# Mutating a nanobody against an Acidilobus endonuclease

The target is an endonuclease from Acidilobus: MGVSRFHARLQYIVASYLKEKGYSVDVERCVDGIHHADVYADNGKETVIVEVETGYVPPIFIERAEEYLWARTIVKTIKYACLASEFYIATPSYVKMAVPSILLEPTDSYDEVLNASRLVGLYFGERWAEETLKRVHECRLTGLMLVNISRRGVKVLKGRELEALTTFNV

The starting nanobody, numbered sequentially rather than by an antibody scheme: QVQLVESGGGLVQAGGSLRLSCAASGSNLSLYYYGWYRQAPGKQRDFLAVIFPSGSTFYADSVKGRFTISRDNAKNTAYLQMNSLKVEDTAVYYCAAIPLTPNLYRYWGQGTQVTVSS

A model of the two together, with the target as the first chain:
């Protein structure tokens, strides 16, 4: 039981939303023998993984919170995106997210990928820096799910809507 | 502060080999990534290879199989072994030292000229 009550509440709202869309849904499902996806959904044609992001930042990184969350989004995407047809990050609607543009579209710039790999390494270690450098071009973030907790509603942002939220530049 | 000095450049015939060296001085150098880049006249600086503190490597497709990056942490030196050189490899070659810090700047050497003749 590694999730907070708040984290679990976000998972259930997302799970309910996907059930209403016709998916069969598991929470905290082991997807590759090692990692547990917060929400896993399957409708017989497509699979969906959703990872919950509460916006928590360790106090040691509070002065660089946007950079930390930016790097964490990359790590979550590397972990899960290739294990499903679509991959989303779900976050409370009031949390500001910086979406790494390299997760939305492939880049020809080795420097952009290397800079992303370096930031991931700073916060999450060399293993994840190496994974980023080798795999990020294969891994796509499909969108964000903005969760309104009081209304128990989900708004999905994809494509151009998602690009408008890329506020952090490396 | 980190300083980098490249060496080993020069004139070589197509099909030949060269080994570039990048001697680094400064503090905490064992934690740095080292990279090699090149810049031909009128072109942007191109990434070639990077080596992690652990020794893991990554290469640009254009040089994979012909170039090998390595490092000697005891000497604070990175190397680029270049084999099967082609005329289009002619460029100024730059070493970069890439710290694990929040900012994204890199330390650069002055560059060393490599000229491949047919």
């Amino acid at each position: 039981m590694g999730v907070s009550r708040f984290h679990a509440r976000l998972q259930y709202i997302v799970a309910s939303y996907l059930k209403e869309k016709g998916y069969s849904v598991d929470v905290e499902r082991c997807v590759d023998g090692i990692h547990h996806a917060d929400v896993y959904a399957d409708n017989g044609k497509e699979t969906v993984i959703v990872e919950v992001e509460t916006g928590y930042v360790p106090p040691i990184f509070i002065e660089r919170a946007e950079e930390y969350l930016w790097a964490r989004t990359i790590v979550k995407t590397i972990k899960y995106a290739c294990l499903a047809s679509e991959f989303y990050i779900a976050t409370p609607s009031y949390v500001k997210m910086a979406v790494p543009s390299i997760l939305l579209e492939p880049t020809d710039s080795y420097d952009e990928v290397l800079n992303a790999s370096r930031l991931v390494g700073l916060y999450f270690g060399e293993r994840w820096a190496e994974e980023t450098l080798k795999r990020v071009h294969e891994c796509r973030l499909t969108g964000l799910m903005l969760v309104n907790i009081s209304r128990r509603g989900v708004k999905v942002l994809k494509g151009r809507e998602l690009e408008a939220l890329t506020t952090f530049n490396v | 502060q980190v300083q980098l000095v490249e060496s080993g450049g020069g004139l070589v015939q197509a099909g030949g080999s060269l080994r570039l060296s990048c001697a680094a001085s400064g503090s905490n150098l064992s934690l740095y990534y080292y990279g090699w880049y090149r810049q031909a006249p009128g072109k942007q600086r191109d990434f070639l290879a990077v080596i992690f503190p652990s020794g893991s490597t990554f290469y640009a497709d254009s040089v994979k199989g012909r170039f090998t990056i390595s490092r000697d942490n005891a000497k604070n030196t990175a190397y680029l072994q270049m084999n099967s050189l082609k005329v289009e490899d002619t460029a100024v070659y730059y070493c970069a030292a890439i710290p694990l810090t929040p900012n994204l700047y890199r330390y650069w050497g002055q560059g060393t000229q490599v000229t491949v003749s047919s």

All structures and binding changes described here are computed predictions, not experimental observations.

## 1. R106P

R106, in the binder's CDR3, forms a salt bridge with target D111 and a hydrogen bond to target N115. Here is the call for R106P: predicted binding is about flat.

Proline makes no lasting contact, and binder V50 leaves target L114. Losing the arginine's polar bonds costs little, which suggests they contribute little net energy. The starting design remains the running best.

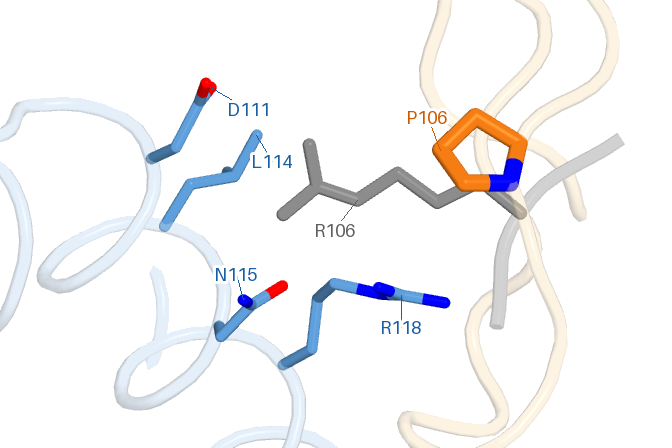
R106P, with the old side chain in gray, the new one in orange, and target D111, L114, N115 and R118 in blue. Each close-up shows one of several predicted models, with close polar atoms joined by dashes; some don't hold up in repeat predictions, and the text doesn't count them.

## 2. P102G

P102, also in CDR3, rests against target R64 and L122. Variant P102G, assessed against the target, shows a large loss in predicted affinity.

Glycine only grazes target L122, and binder P99 loses its backbone hydrogen bond to target R118, although binder F47 gains target L114. Removing the ring probably costs both nonpolar surface and loop rigidity. P102 stays.

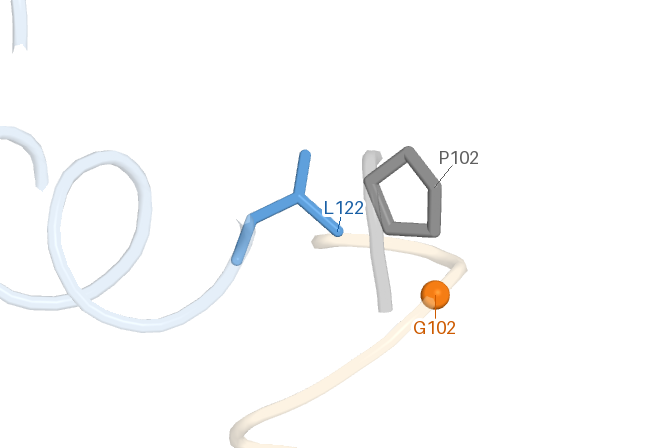
P102G beside target L122, with the old binder laid onto the new pose.

## 3. V50Y/P99Y/L104V

V50 in CDR2 touches target L114. In CDR3, P99 and L104 make backbone hydrogen bonds to target R118, and L104 also lies against target N115, R118, L119 and V170. V50Y/P99Y/L104V is worth a look, because it is predicted to impair binding severely.

The variant cannot be placed reliably on the target, so there are no new contacts to interpret, and no single mutation can be blamed. None is kept.

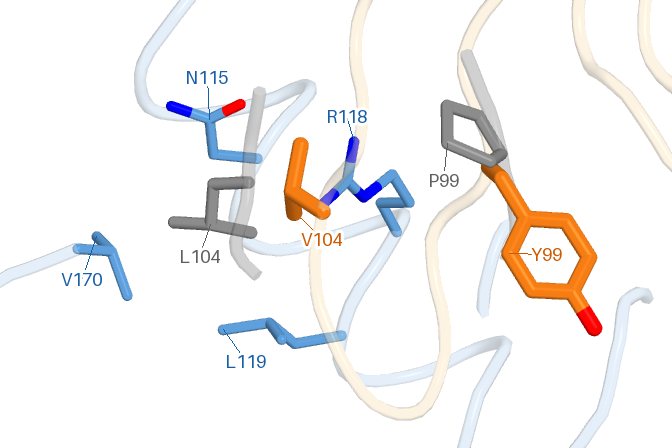
L104V and P99Y laid onto the earlier design's pose, near target N115, R118, L119 and V170.

## 4. N103D

N103 sits in CDR3 without a stable contact to the target. The N103D change seems to do almost nothing to predicted binding.

Aspartate finds no stable partner either. A similarly sized side chain with little to touch plausibly matters little, even when it adds a charge. The running best keeps N103.

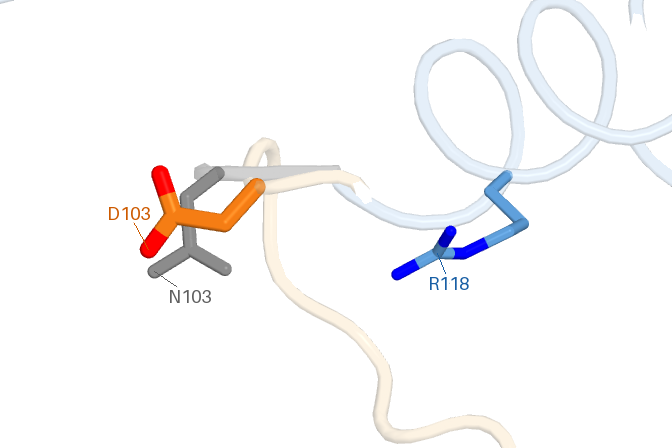
N103D near target R118.

## 5. R106Y

Binder R106 still pairs with target D111 and hydrogen-bonds to target N115. So, the R106Y variant versus the running best: the variant is predicted to bind tighter.

Tyrosine only brushes target D111, L114 and R118. Binder framework residue Y37 now presses against target D111, while binder V50 leaves target L114. Since proline here brought no gain, removing arginine is probably not enough. The aromatic ring may help its neighbors settle, though such light contacts do not fully explain the result. R106Y is carried forward.

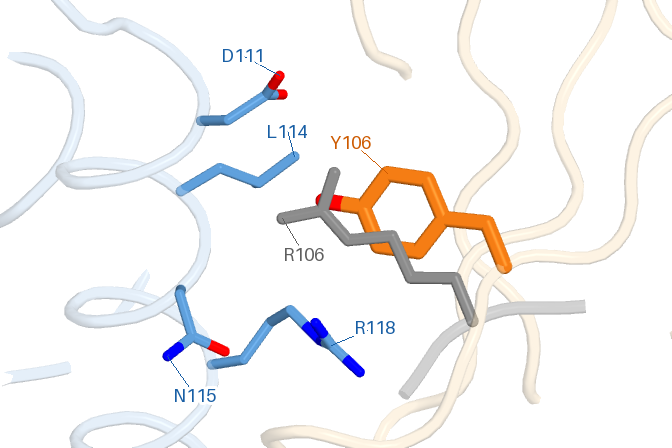
R106Y with target D111, L114, N115 and R118.

## 6. P99N

P99 in CDR3 hydrogen-bonds through its backbone to target R118. Here is the call for P99N: predicted binding is sharply down.

Asparagine loses that bond and scarcely reaches R118. Binder P102 shifts from target R118 and L119 toward R64, and binder Y37 loses its packing against target D111. Proline restricts its own backbone, so it likely holds the loop in a shape that receives R118. P99 stays.

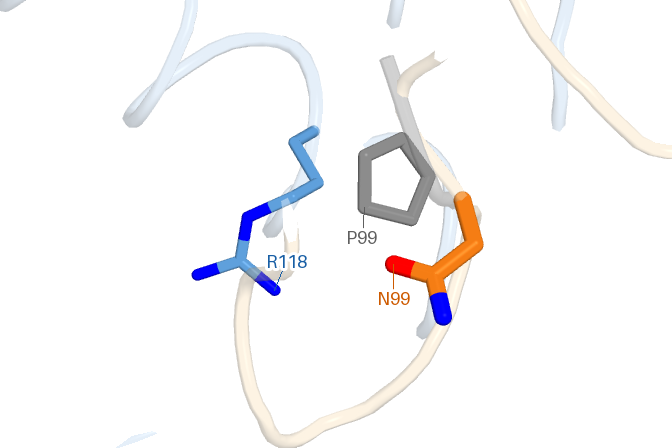
P99N beside target R118.

## 7. F58Q/P102R/N103S

F58 in CDR2 lies against target Y110, L133 and K134. In the running best, binder P102 contacts target R118, L119 and L122, while N103 grazes R118. Variant F58Q/P102R/N103S, set against the target, gives a large loss in computed affinity.

Binder Q58 keeps target L133 and K134 but loses Y110. Binder R102 gives up the proline's contacts and forms a salt bridge with target E67, while sitting against the like-charged target R64. Binder S103 gains a backbone hydrogen bond to target R118. Lost nonpolar packing and charge repulsion may outweigh the new bonds, but the effects cannot be separated. The variant is dropped.

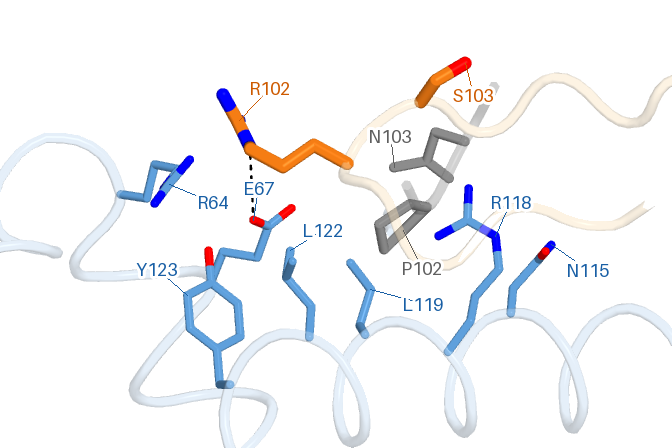
P102R and N103S with target residues including R64, E67, R118, L119 and L122.

## 8. S54Y/F58I/N103S

In the binder, S54 of CDR2 hydrogen-bonds to target E126, F58 covers target Y110, L133 and K134, and N103 lightly touches target R118. S54Y/F58I/N103S is worth a look, because it greatly impairs modelled binding.

No dependable binding arrangement emerges. Tyrosine may crowd the serine's site, and branched isoleucine may replace a flat ring poorly, but neither idea is tested alone. The running best is unchanged.

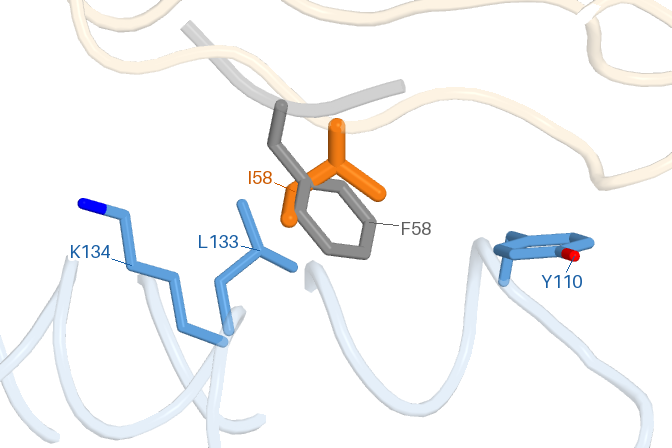
F58I with target Y110, L133 and K134.

## 9. F58N

Binder F58, with its contacts to target Y110, L133 and K134, now changes by itself. The F58N change seems to hurt predicted binding badly.

The modelled complex is too uncertain to supply contacts. A phenyl ring suits a patch built from an aromatic residue, a leucine and the hydrocarbon stem of a lysine, and small, polar asparagine probably cannot cover it. This also fits the losses in variants carrying glutamine or isoleucine here. F58 stays.

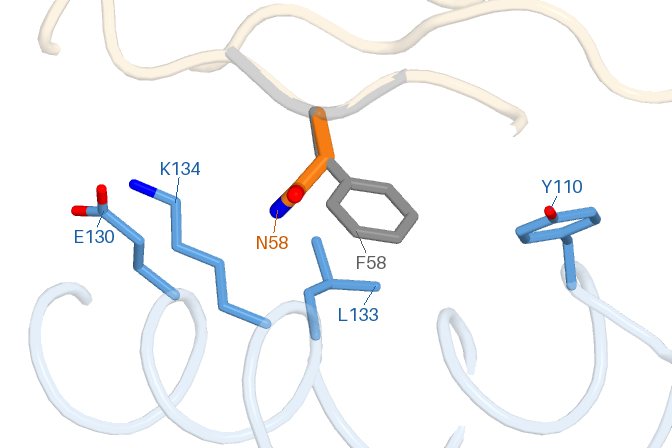
F58N laid onto the earlier design's pose, near target Y110, E130, L133 and K134.

## 10. S54K/S56N/L104D

In CDR2, S54 hydrogen-bonds to target E126, and S56 bonds to and rests against target E130. L104 in CDR3 now only skims target R118. So, the S54K/S56N/L104D variant versus the running best: the variant is expected to bind far more weakly.

Binder K54 touches target E126 and makes a backbone hydrogen bond to it, N56 preserves the serine's contacts, and D104 still skims R118. Binder P102 loses target L122. Neither new charge forms a salt bridge, so both may shed water without compensation, but these modest contact changes explain so large a loss poorly. None is kept.

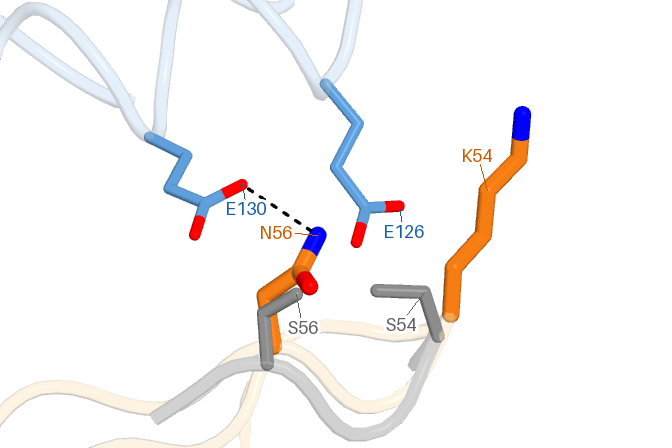
S56N and S54K with target E126 and E130.

## 11. L100Y/T101D/P102I

Along CDR3, L100 grazes target R118, T101 makes a backbone hydrogen bond to it, and P102 sits against target R118, L119 and L122. Here is the call for L100Y/T101D/P102I: predicted binding is up.

Binder Y100 lies over target G121 and L122. Binder D101 keeps the backbone bond, touches L122 and forms a salt bridge with target R64, despite the nearby negative charge of target E67. Binder I102 contacts target R118, L119 and F168. Elsewhere, binder Y33 gains hydrogen bonds to target S117 and binder N103 bonds to E67, while binder Y37 loses its packing against target D111.

The loop appears to match both the nonpolar patch and the positive charge beside it, though this variant singles out no one mutation. All three are carried forward.

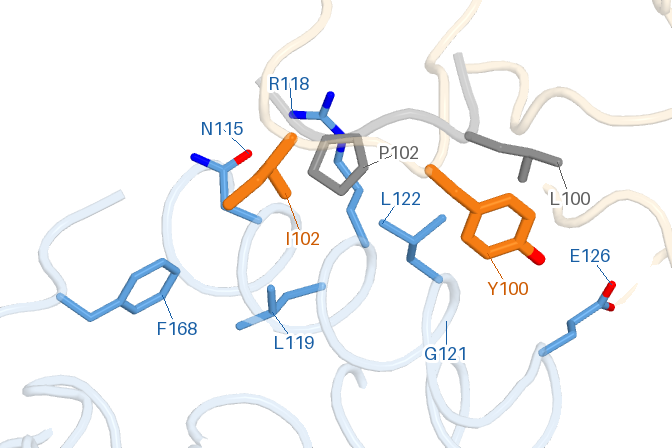
P102I and L100Y with target residues including R118, L119, G121, L122 and F168.

## 12. I102N

The binder's new I102 nestles against target R118, L119 and F168. Variant I102N, assessed against the target, shows a large loss in predicted affinity.

No trustworthy placement is found. Asparagine is close to isoleucine in size but polar, so the likely problem is an amide facing a greasy surface. Together with the glycine and arginine variants, this suggests that position 102 needs nonpolar bulk. I102 stays.

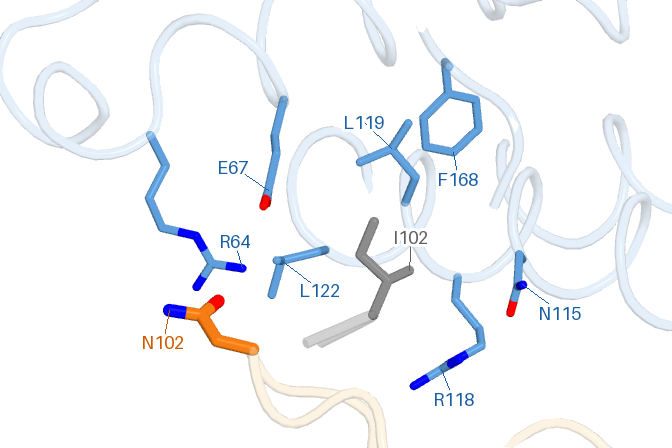
I102N laid onto the earlier design's pose, with target residues including R118, L119, L122 and F168.

## 13. Y100L

Binder Y100 covers target G121 and L122, and this mutation restores the original leucine. Y100L is worth a look, because it hardly moves predicted binding.

Leucine still reaches target L122, while binder Y33 loses its hydrogen bonds to target S117 and its contact with R118. Neither the ring at 100 nor those Y33 contacts appears essential, so the gain in variant 11 probably owes more to T101D, P102I or both. The running best retains Y100.

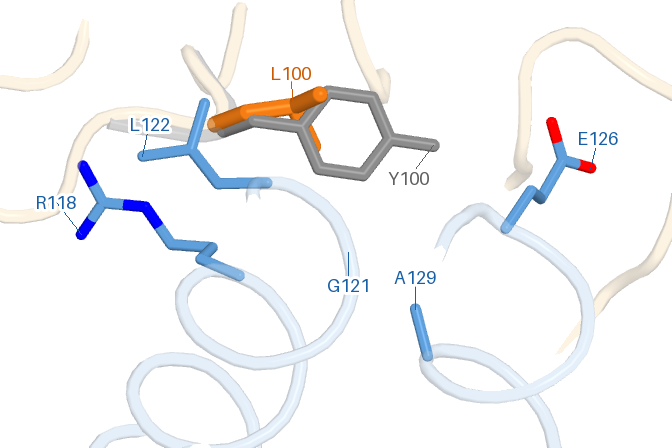
Y100L with target R118, G121, L122, E126 and A129.

## 14. Y33L

Y33 in CDR1 leans on target L114 and R118 and hydrogen-bonds to both the backbone and side chain of target S117. The Y33L change seems to help predicted binding.

Leucine gives up those bonds and only brushes L114, so the contacts do not explain the gain. One possibility is that a smaller side chain relieves crowding or avoids burying a hydroxyl group. Y33L is carried forward.

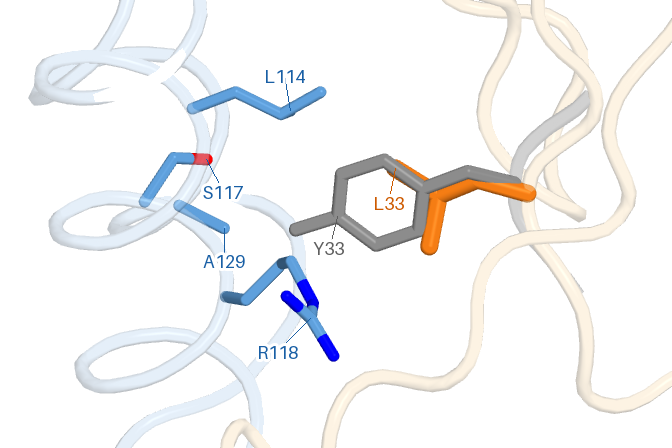
Y33L with target L114, S117, R118 and A129.

## 15. I98D

I98, near the start of CDR3, rests against target R118. So, the I98D variant versus the running best: the variant is predicted to bind much more weakly.

Aspartate keeps the contact and adds a salt bridge to R118. Although some packing appears elsewhere, binder P99 loses its backbone bond to R118, Y37 its hydrogen bond to target D111, and Y100 its contact with target L122. The new charge pair may pull the arginine and the loop out of a better arrangement. I98 stays.

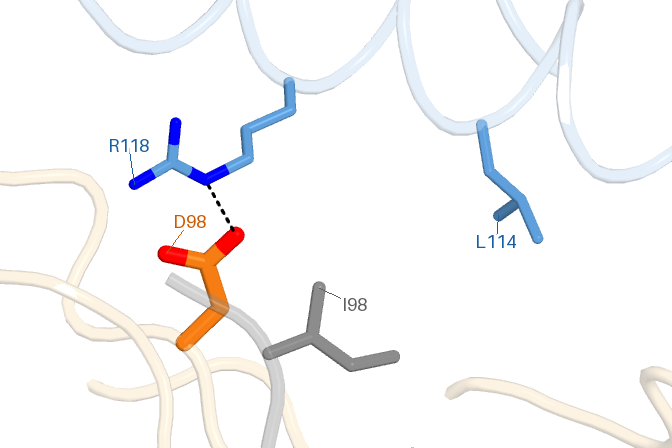
I98D with target L114 and R118.

## 16. F52H

F52 in CDR2 lies along a target helix, touching E126, A129, E130 and L133. Here is the call for F52H: computed binding is far down.

Histidine keeps the other partners but loses target L133. Binder F58 also leaves target K134, while binder S54 gains a hydrogen bond to target E130. The smaller, more polar ring probably covers the nonpolar face of this helix less well. F52 stays.

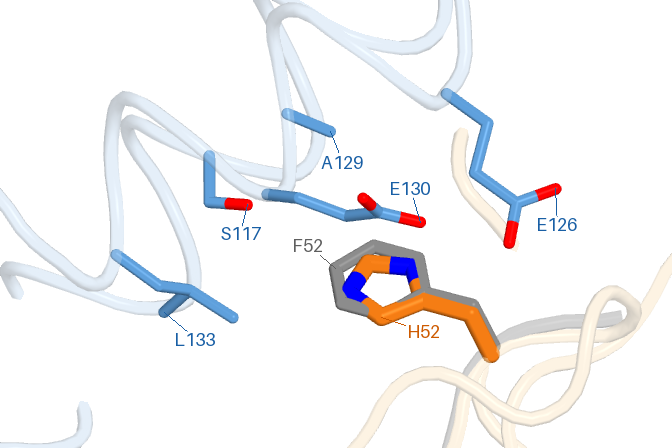
F52H with target S117, E126, A129, E130 and L133.

## The final design and what the target favors

The overall best is variant 14, which carries Y33L/L100Y/T101D/P102I/R106Y and is predicted to bind far better than the start, with a confidently modelled interface.

Its sequence: QVQLVESGGGLVQAGGSLRLSCAASGSNLSLYLYGWYRQAPGKQRDFLAVIFPSGSTFYADSVKGRFTISRDNAKNTAYLQMNSLKVEDTAVYYCAAIPYDINLYYYWGQGTQVTVSS

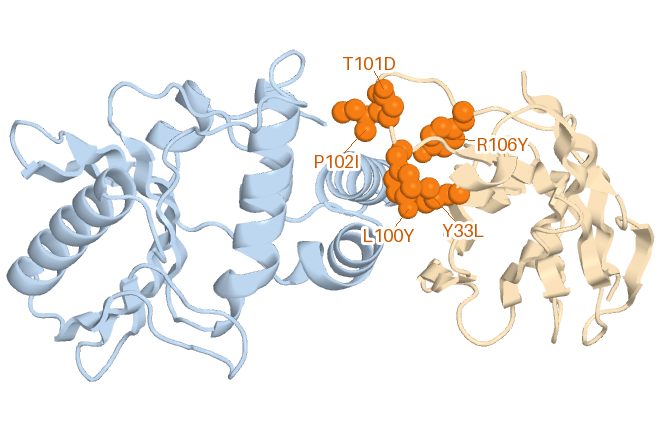
The final complex, with the target in pale blue, the binder in pale orange and the side chains that differ from the start as orange spheres.

The predictions favor phenylalanines at binder positions 52 and 58, covering target L133 and its neighbors. Around them, small polar S54 and S56 bond to target E126 and E130. The binder's framework also takes part, with F47, A60 and D61 meeting target Y110, and Y37 bonding to target D111.

In CDR3, they favor a loop that holds target R118 through backbone hydrogen bonds, with nonpolar I98, rigid P99 and a hydrophobic residue at 102 against target L119. Binder D101 pairs with target R64, though its benefit is never isolated. Position 100 accepts leucine or tyrosine, tyrosine is preferred at 106, and leucine outperforms tyrosine at CDR1 position 33.

The predictions disfavor polar replacements at binder positions 52, 58, 98, 99 and 102, and glycine at 102. On this surface, a new salt bridge is not expected to repay the loss of nonpolar packing or of the backbone bonds around target R118.